# Designing a nanobody against a fibronectin type-III domain of anosmin-1

Target, a fibronectin type-III domain of human anosmin-1: KPENLSASFIVQDVNITGHFSWKMAKANLYQPMTGFQVTWAEVTTESRQNSLPNSIISQSQILPSDHYVLTVPNLRPSTLYRLEVQVLTPGGEGPATIKTFRTPELPPS

Starting nanobody (VHH): QLQLVESGGGLVQAGGSMRLSCAASRNIINIKMGWHRQAPGKQRELVAKILQGVTFYADSVKGRFTISRDNTKNTVYLQMNSLKVEDTAVYYCAAYAFGDLPGYWGQGTQVTVSS

Predicted starting complex, target first:
């Protein structure tokens, strides 16, 4: 059960890079994990239900169990992104945490 | 937008093998992909899914089916071995969004296993 899912953004010129981080509760450190599956996509609402009609493509990445940060380059400014961090176990897919973040505006030129 | 087109289905005798292909209209390297199937009168069920070399299989196909992908061709494959009559179904390629809910489906390809 990932906790404290948070984001920080770095703006360089017109590019926005997001650093997303989370933690695992102390009690979960004794459960076997093989890694994390992280999924993100641009969204228009904070709705959890996501039967995405044709306009939204999510991306996913597998991270090792000792990695608690995902770096995502080339994010759009002033845009909602939904992020899901799911624990992977030897038996399959484990618990997940979902949160939405809004990227900053680009600074005036 | 993502378009998925399945191919490779047809008629096969029980015990035989068949390979399905799913061509995607764009790069799928960071997209969770899978295969589902629907037999007549039944609900569509998961067969297999894959993300970056990590695979998951339904218990009914473990050891017989293999999901794989070729990112240079934006294509996902389902190798089906030791086919049984109960594997008869329309097979659908899927791309997943959040919570393993399919966001995109192909049109399906028929697989018929005769005894």
């Amino acid at each position: 059960k990932p906790e404290n899912l948070s984001a920080s953004f770095i703006v360089q010129d017109v590019n926005i890079t997001g650093h997303f981080s989370w933690k695992m509760a102390k009690a979960n450190l004794y459960q076997p994990m093989t890694g994390f599956q992280v999924t993100w996509a641009e969204v228009t609402t904070e709705s959890r239900q996501n039967s995405l009609p044709n306009s939204i493509i999510s991306q996913s990445q597998i991270l090792p169990s000792d990695h608690y940060v995902l770096t995502v380059p080339n994010l759009r400014p002033s845009t909602l992104y939904r992020l899901e961090v799911q624990v992977l176990t030897p038996g399959g897919e484990g618990p997940a945490t979902i949160k939405t973040f809004r990227t900053p505006e680009l600074p005036p030129s | 937008q993502l378009q998925l087109v399945e191919s490779g289905g047809g008629l096969v005798q029980a015990g035989g093998s068949m390979r399905l292909s799913c061509a995607a209209s764009r790069n799928i390297i960071n997209i969770k992909m899978g295969w589902h199937r629907q037999a007549p009168g039944k609900q569509r069920e998961l067969v297999a899914k894959i993300l970056q070399g990590v695979t998951f299989y339904a218990d009914s196909v473990k050891g017989r089916f293999t999901i794989s992908r070729d990112n240079t061709k934006n294509t996902v494959y389902l190798q089906m071995n030791s086919l049984k009559v109960e594997d008869t179904a329309v097979y659908y390629c899927a791309a997943y969004a959040f919570g393993d809910l399919p966001g995109y489906w192909g049109q399906g390809t028929q697989v018929t296993v005769s005894s």

The site lay mainly across the target's strands, taking in Gln37, Thr39 to Ala41, Gln59 to Ile62, Arg82 to Glu84 and the stretch around Glu93, with the Ile56 to Ser58 loop alongside. All structures and binding changes described here were computed by a model, not measured.

Numbering is sequential along each chain and follows no antibody scheme. Every swap was made in the binder, and each step was compared with the reference, the best design up to that point.

## CDR1, CDR2 and the surface around target Glu93

Step 1 combined Lys32Leu, Gln52Tyr, Val54Ile and Gly103Ile. Lys32 had hydrogen-bonded to target Gln37 and formed a salt bridge with target Glu93. Gln52 had met target Gln61 and the Ile62 backbone, Val54 had rested on that isoleucine, and Gly103 had no steady partner. Introducing all four brought a large decline in predicted binding. The model could not place the variant with confidence. Losing the lysine's polar contacts was one plausible cause among several.

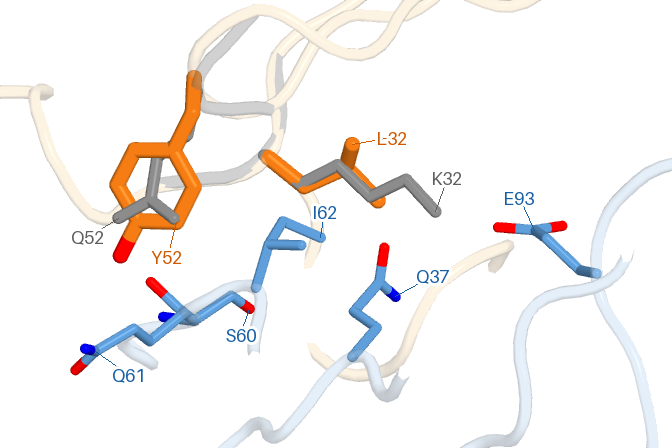
Gln52Tyr and Lys32Leu laid onto the earlier design's pose, with old side chains in gray, new ones in orange, and target Gln37, Ser60, Gln61, Ile62 and Glu93 in blue. In every panel, a dashed line is a polar contact in that particular model; only those that persist from model to model count as bonds in the text.

Step 2 made Phe56Arg in CDR2, where the phenylalanine had no lasting contact with the target. From what the model said, the swap likely enhanced binding. Arg56 formed a salt bridge with target Glu93 and a hydrogen bond to the target Gly91 backbone, while binder Leu101 settled against target Asn50. A long cationic side chain apparently reached polar partners that the ring could not use. Arg56 was carried forward.

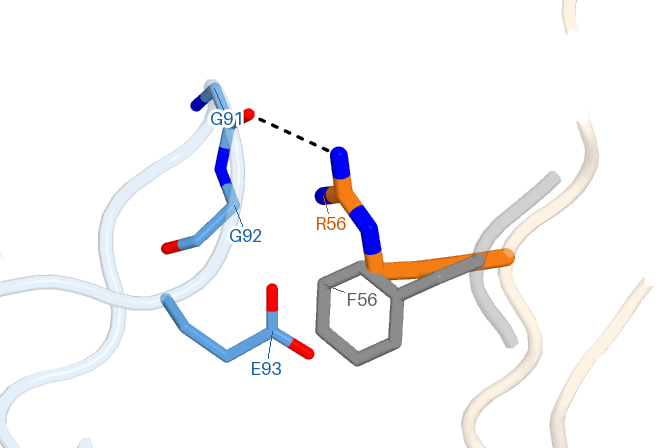
Phe56Arg beside target Gly91, Gly92 and Glu93.

Step 3 paired Leu51Pro with Phe98Val. Leu51 in CDR2 had lain against target Gln37, Ser60 and Ile62, and Phe98 in CDR3 had covered target Thr39 to Ala41, Asn50 and Arg82 to Glu84. All told, the variant was predicted to bind far more weakly. No reliable binding geometry emerged. Both swaps probably removed packing surface, and proline may also have distorted CDR2.

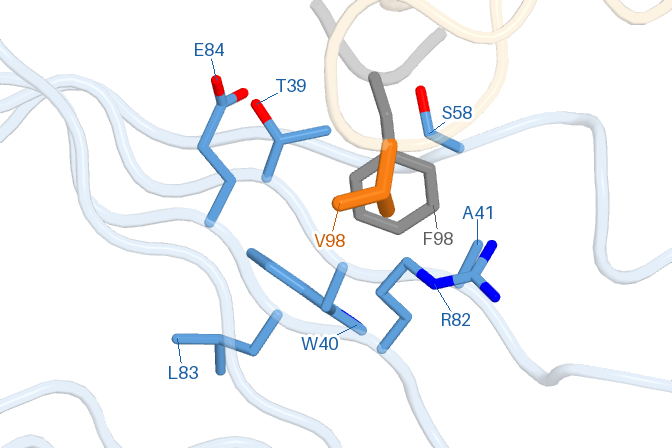
Phe98Val with target Thr39 to Ala41, Ser58 and Arg82 to Glu84.

Step 4 tried Arg56Tyr and Leu101Glu, replacing the arginine bonded to target Gly91 and Glu93 and the leucine on target Asn50. Introduced into the reference, the pair produced a large loss in modelled binding. Tyr56 lay against target Gly92 and Glu93 without a salt bridge, and Glu101 found no stable partner. Removing a positive charge while adding a negative one may have suited this glutamate-bearing site poorly.

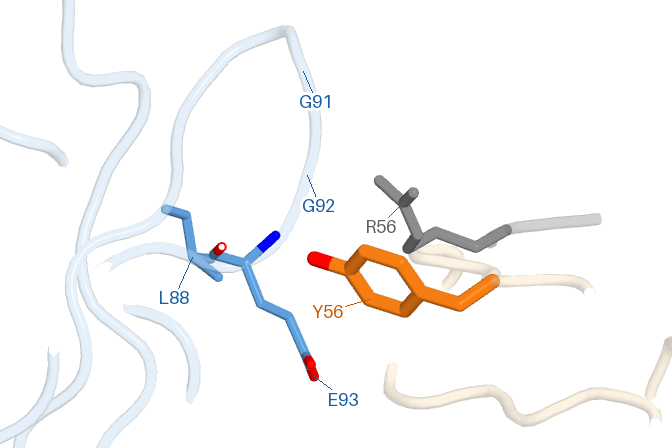
Arg56Tyr near target Leu88, Gly91, Gly92 and Glu93.

Step 5 brought together Lys32Arg, Val54Ile, Arg56Tyr and Ala97Val. On the target, the lysine had engaged Gln37 and Glu93, the valine Ile62, and the arginine Gly91 and Glu93, while the alanine had grazed Asn50 and Ser58. With these introduced, the computed verdict for binding was severe impairment. The model settled on no convincing complex. Keeping a positive charge at binder position 32 was not enough in this combination, although no single swap could be blamed.

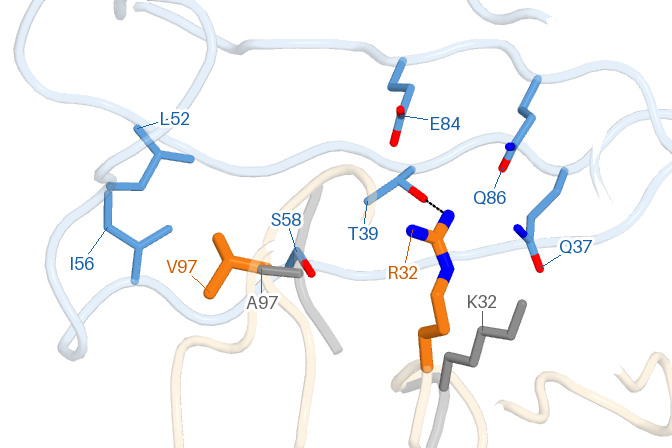
Lys32Arg and Ala97Val with target residues including Gln37, Thr39, Ser58 and Glu84.

Step 6 made Lys32Gly alone, removing the CDR1 side chain that lay along target Gln37, hydrogen-bonded to it and paired with target Glu93. With glycine present, the binder's predicted hold loosened sharply. Its position on the target became uncertain. The lysine probably served as an anchor joining two target strands, though extra backbone flexibility could also have contributed.

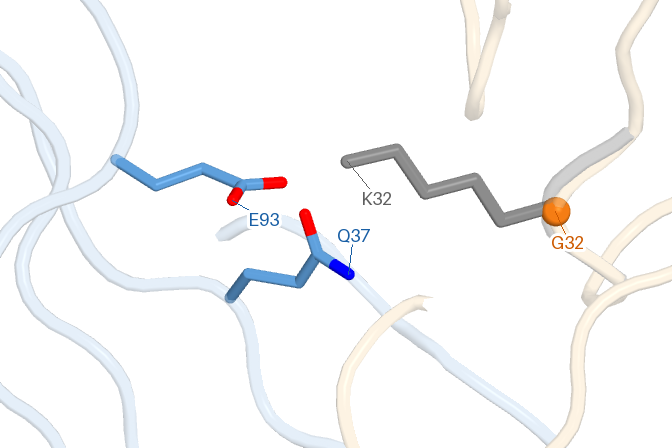
Lys32Gly beside target Gln37 and Glu93.

Step 7 made Leu51Lys, at the leucine seated on target Gln37, Ser60 and Ile62. Introducing it gave a steep decline in computed binding. The variant had no dependable docking arrangement. This spot seemed to need leucine's close nonpolar fit, and a lysine there would probably have had to shed water without gaining an acidic partner.

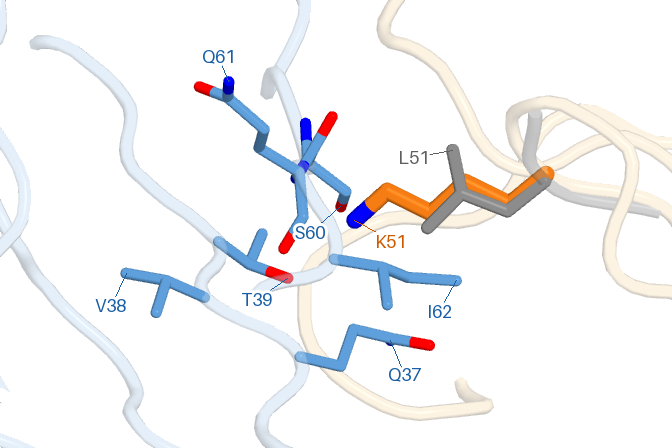
Leu51Lys laid onto the earlier design's pose, with target Gln37 to Thr39 and Ser60 to Ile62.

## CDR3, its neighbouring loops and the strands at target Thr39 and Glu84

Step 8 combined Ile31Val and Gly99Ser. Ile31 had rested on target Ile57, and the Gly99 backbone had hydrogen-bonded to target Glu84. According to the model, the pair likely enhanced binding. Ser99 kept the backbone bond and added a side-chain bond to the same glutamate. Val31 only brushed target Ile57 and Ser58, and binder Asp100 gained a hydrogen bond to target Gln37. A hydroxyl meeting a carboxylate offered a reasonable explanation, but the serine was not tested alone. Both swaps entered the reference.

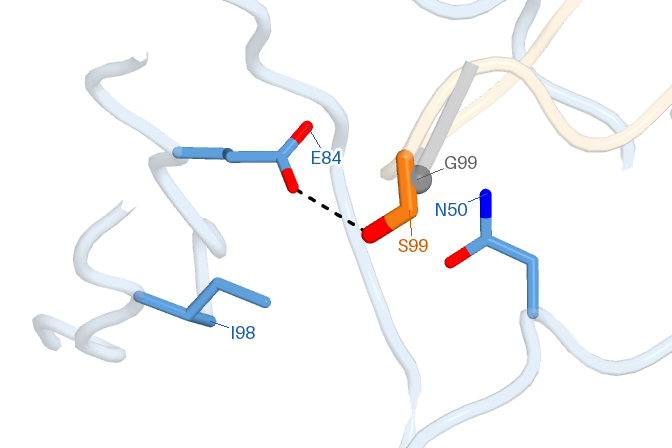
Gly99Ser with target Asn50, Glu84 and Ile98.

Step 9 made Met33Ile, Ala97Gly, Leu101Arg and Gly103Glu. Ala97 had lightly touched target Thr39 and Ser58, and the other three had no steady contacts in this reference. All told, the variant was predicted to bind more strongly. Gly97 kept the same faint contacts, Glu103 skimmed target Ile56 and Ser58, and Ile33 and Arg101 had no regular partners. The contacts did not explain the gain. All four swaps were kept.

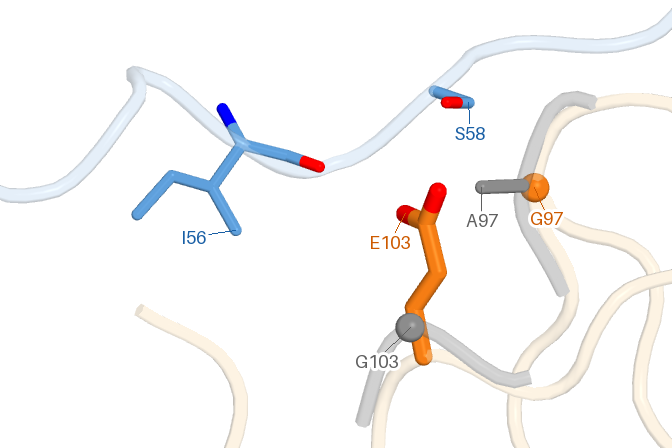
Ala97Gly and Gly103Glu near target Ile56 and Ser58.

Step 10 tried Gly53Asp, at a CDR2 position with no persistent target contact. Introduced into the reference, it produced essentially no net change in predicted binding. Asp53 also stayed clear of the target, presumably leaving its charge in solvent. The reference kept glycine.

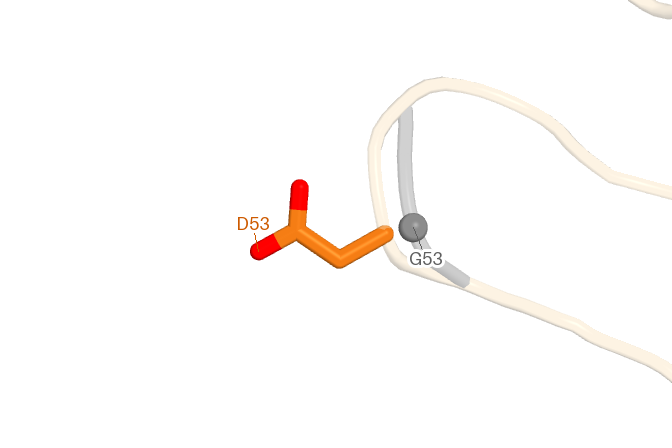
Gly53Asp, with no target residue close enough to be drawn.

Step 11 paired Gly97Val with Ser99Gly. Gly97 had grazed target Thr39 and Ser58, and Ser99 had held target Glu84 through both backbone and side chain. Once these were introduced, the model's verdict was major impairment. Val97 pressed against target Leu52 and Ser58, while Gly99 hardly reached target Arg48 and Glu84. Binder Lys32 lost target Gln37 and binder Leu51 lost target Gln61, although binder Gln52 gained a bond to the target Ser60 backbone. Added bulk and lost hydrogen bonds in CDR3 may together have shifted the whole interface.

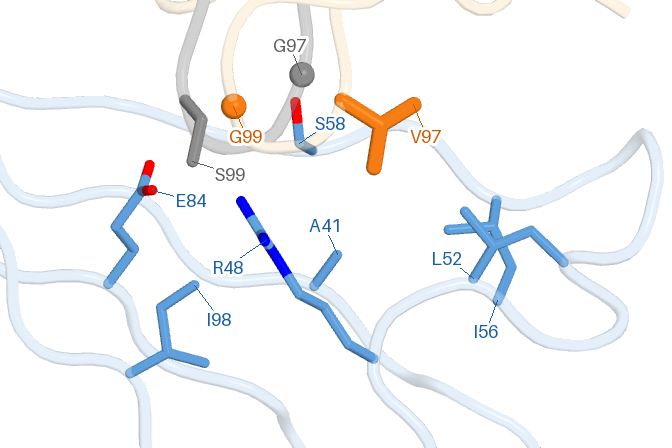
Gly97Val and Ser99Gly with target residues including Arg48, Leu52, Ser58 and Glu84.

Step 12 made Phe98Trp, enlarging the ring that covered target Thr39 to Ala41 and Arg82 to Glu84. With tryptophan present, the binder's modelled hold loosened. Trp98 kept most of that patch but lost target Leu83 and picked up target Ser58. Binder Asp100 gave up its bond to target Gln37 and came against the like-charged target Glu93. The larger ring probably fitted only by displacing CDR3.

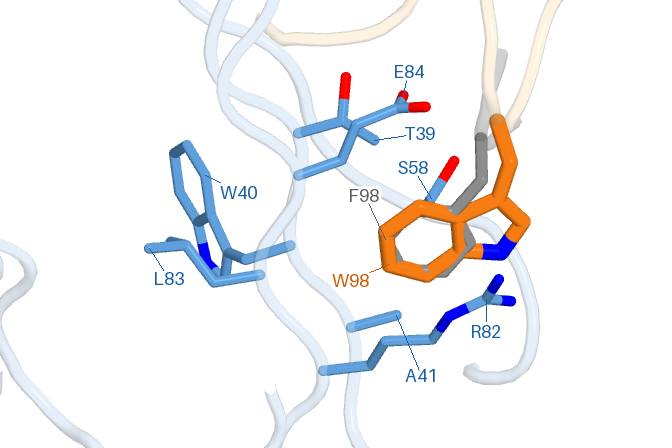
Phe98Trp against target Thr39 to Ala41, Ser58 and Arg82 to Glu84.

Step 13 replaced the same ring, on the same two strands, through Phe98Lys. Introducing this swap led to a large decline in expected binding. The model offered no trustworthy placement. A flexible charged chain likely could not reproduce the flat packing of phenylalanine, and target Arg82 may have repelled it.

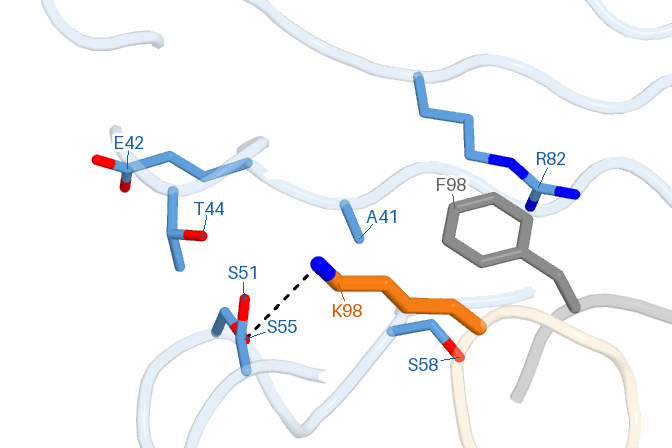
Phe98Lys with target residues including Ala41, Glu42, Ser58 and Arg82.

## The target's Ile56 to Ile62 stretch and the Glu93 edge

Step 14 combined Leu51Tyr and Tyr104Met. Leu51 had nestled against target Gln37 and Ser60 to Ile62, while Tyr104 had only glancing contact with target Ile56 and Ile57. By the model's account, the pair likely diminished binding greatly. The complex could not be predicted with assurance. Tyrosine may have been too large for the leucine's seat, though the swap at position 104 could have shared the blame.

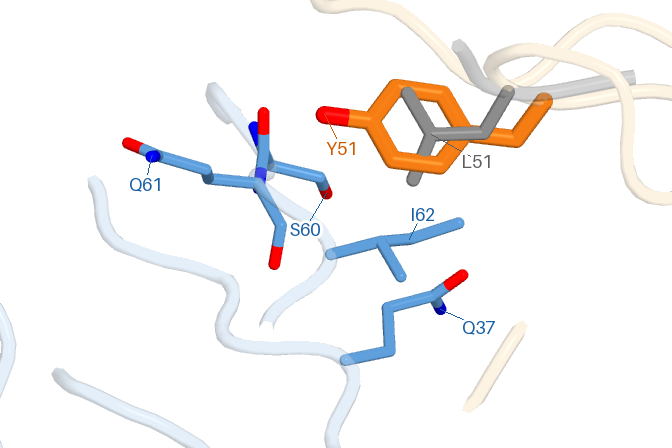
Leu51Tyr beside target Gln37, Ser60, Gln61 and Ile62.

Step 15 made Arg26Gly and Leu51Ile. Arg26 in CDR1 had leaned on target Ile57, and Leu51 on target Gln37 and Ser60 to Ile62. All told, this variant was computed to bind much more weakly. Gly26 made no steady contact, and Ile51 retained target Ser60 and Ile62 but lost Gln37 and Gln61. Binder Tyr104 closed onto target Ile57. Packing lost at either swapped position could have accounted for the result.

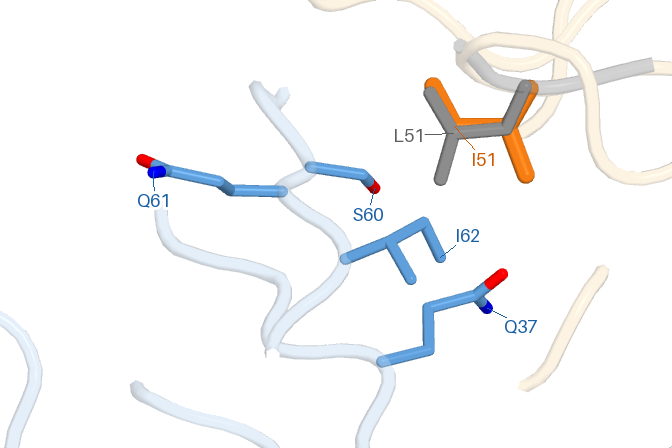
Leu51Ile beside target Gln37, Ser60, Gln61 and Ile62.

Step 16 grouped Asn30Asp, Leu51Asp, Arg56Gln and Tyr96His. Asn30 had lain on target Gln59 and bonded backbone to backbone with target Ser60, and Leu51 had occupied its usual patch. Arg56 by then bonded to the target Thr89 backbone and rested on target Gly92, while Tyr96 just reached target Ser58. With the group introduced, the predicted verdict was heavy impairment. No clear bound orientation was found. A carboxylate in the leucine's seat was a likely contributor, in keeping with step 7.

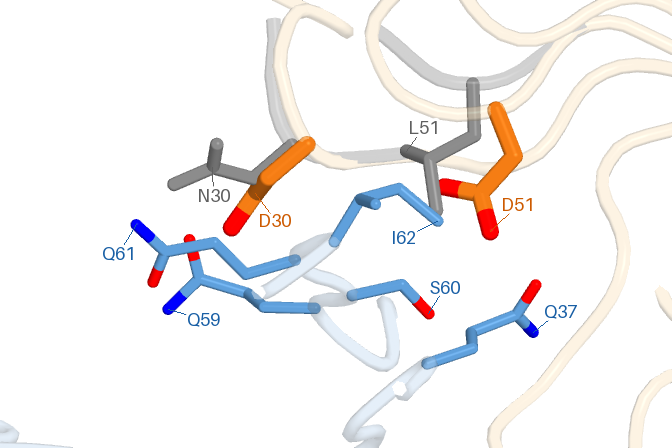
Asn30Asp and Leu51Asp laid onto the earlier design's pose, with target Gln37 and Gln59 to Ile62.

Step 17 paired Lys32Ala with Arg56Tyr, replacing the lysine on target Gln37 and Glu93 and the arginine on target Thr89 and Gly92. Introduced into the reference, they produced a large loss in computed binding. The model was unsure where the variant sat. The missing lysine might have been enough, judging by step 6, but the tyrosine's share remained unknown.

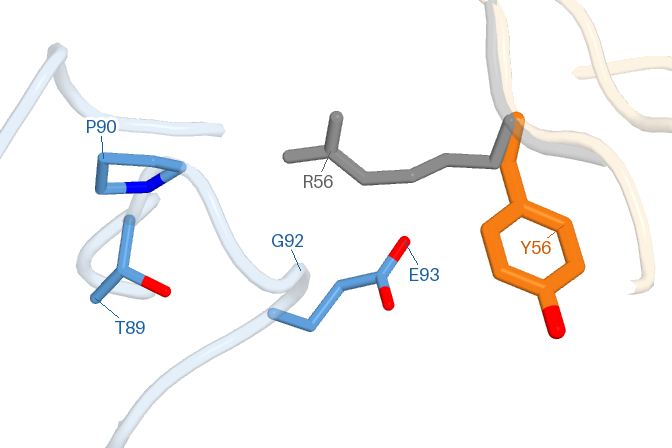
Arg56Tyr laid onto the earlier design's pose, with target Thr89, Pro90, Gly92 and Glu93.

Step 18 made Lys49Asn and Tyr96Ala. Lys49 had formed a salt bridge with target Glu93, and Tyr96 had brushed target Ser58. With both swaps present, the binder's predicted hold stayed about the same. Neither new residue touched the target consistently. This salt bridge seemed dispensable, perhaps because binder Lys32 already paired with the same glutamate. The reference was unchanged.

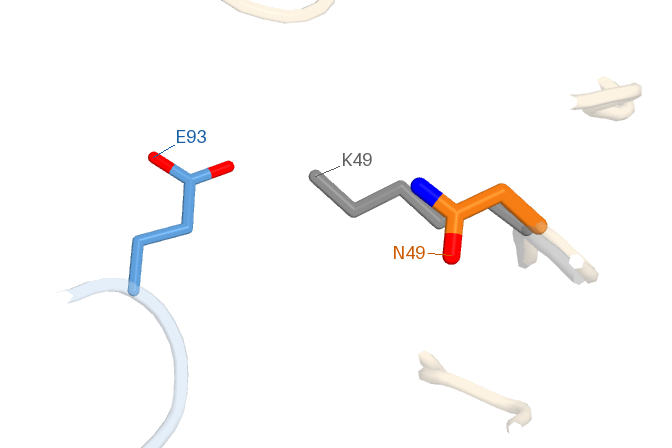
Lys49Asn near target Glu93.

## The whole interface

The best design came from step 9 and was predicted to bind far better than the start. It carried Ile31Val, Met33Ile, Phe56Arg, Ala97Gly, Gly99Ser, Leu101Arg and Gly103Glu, and its interface was modelled with confidence.

Final design: QLQLVESGGGLVQAGGSMRLSCAASRNIINVKIGWHRQAPGKQRELVAKILQGVTRYADSVKGRFTISRDNTKNTVYLQMNSLKVEDTAVYYCAAYGFSDRPEYWGQGTQVTVSS

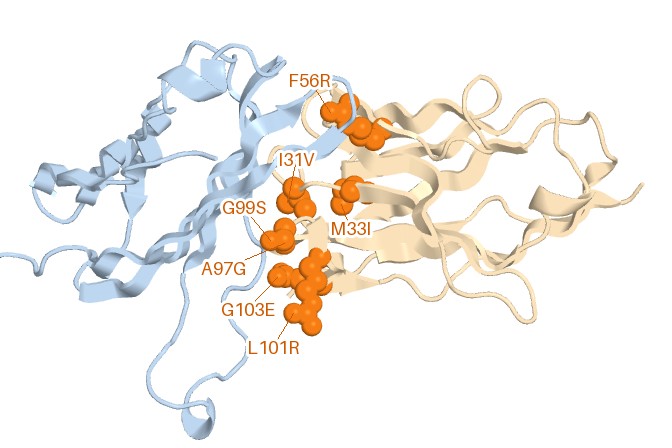
The whole final complex, with the target in pale blue, the binder in pale orange and the side chains that differ from the start as orange spheres.

The predictions favored three binder anchors, each supported by a single swap. These were lysine at 32 for target Gln37 and Glu93, leucine at 51 for target Gln37 and Ser60 to Ile62, and phenylalanine at 98 for target Thr39 to Ala41 and Arg82 to Glu84. Every variant that changed one of them fared worse, even when the replacement was chemically similar.

Around those anchors, the predictions favored arginine at binder position 56, within reach of the target's Thr89 to Glu93 stretch, the only gain traced to one swap. A small hydrogen-bond donor at 99 facing target Glu84 and minimal bulk at 97 also appeared useful, though only combined swaps supported them. Binder positions 49, 53 and 96 tolerated the changes tried. The things to avoid were removing the lysine side chain at 32, putting charge at 51 or 98, and enlarging the ring at 98.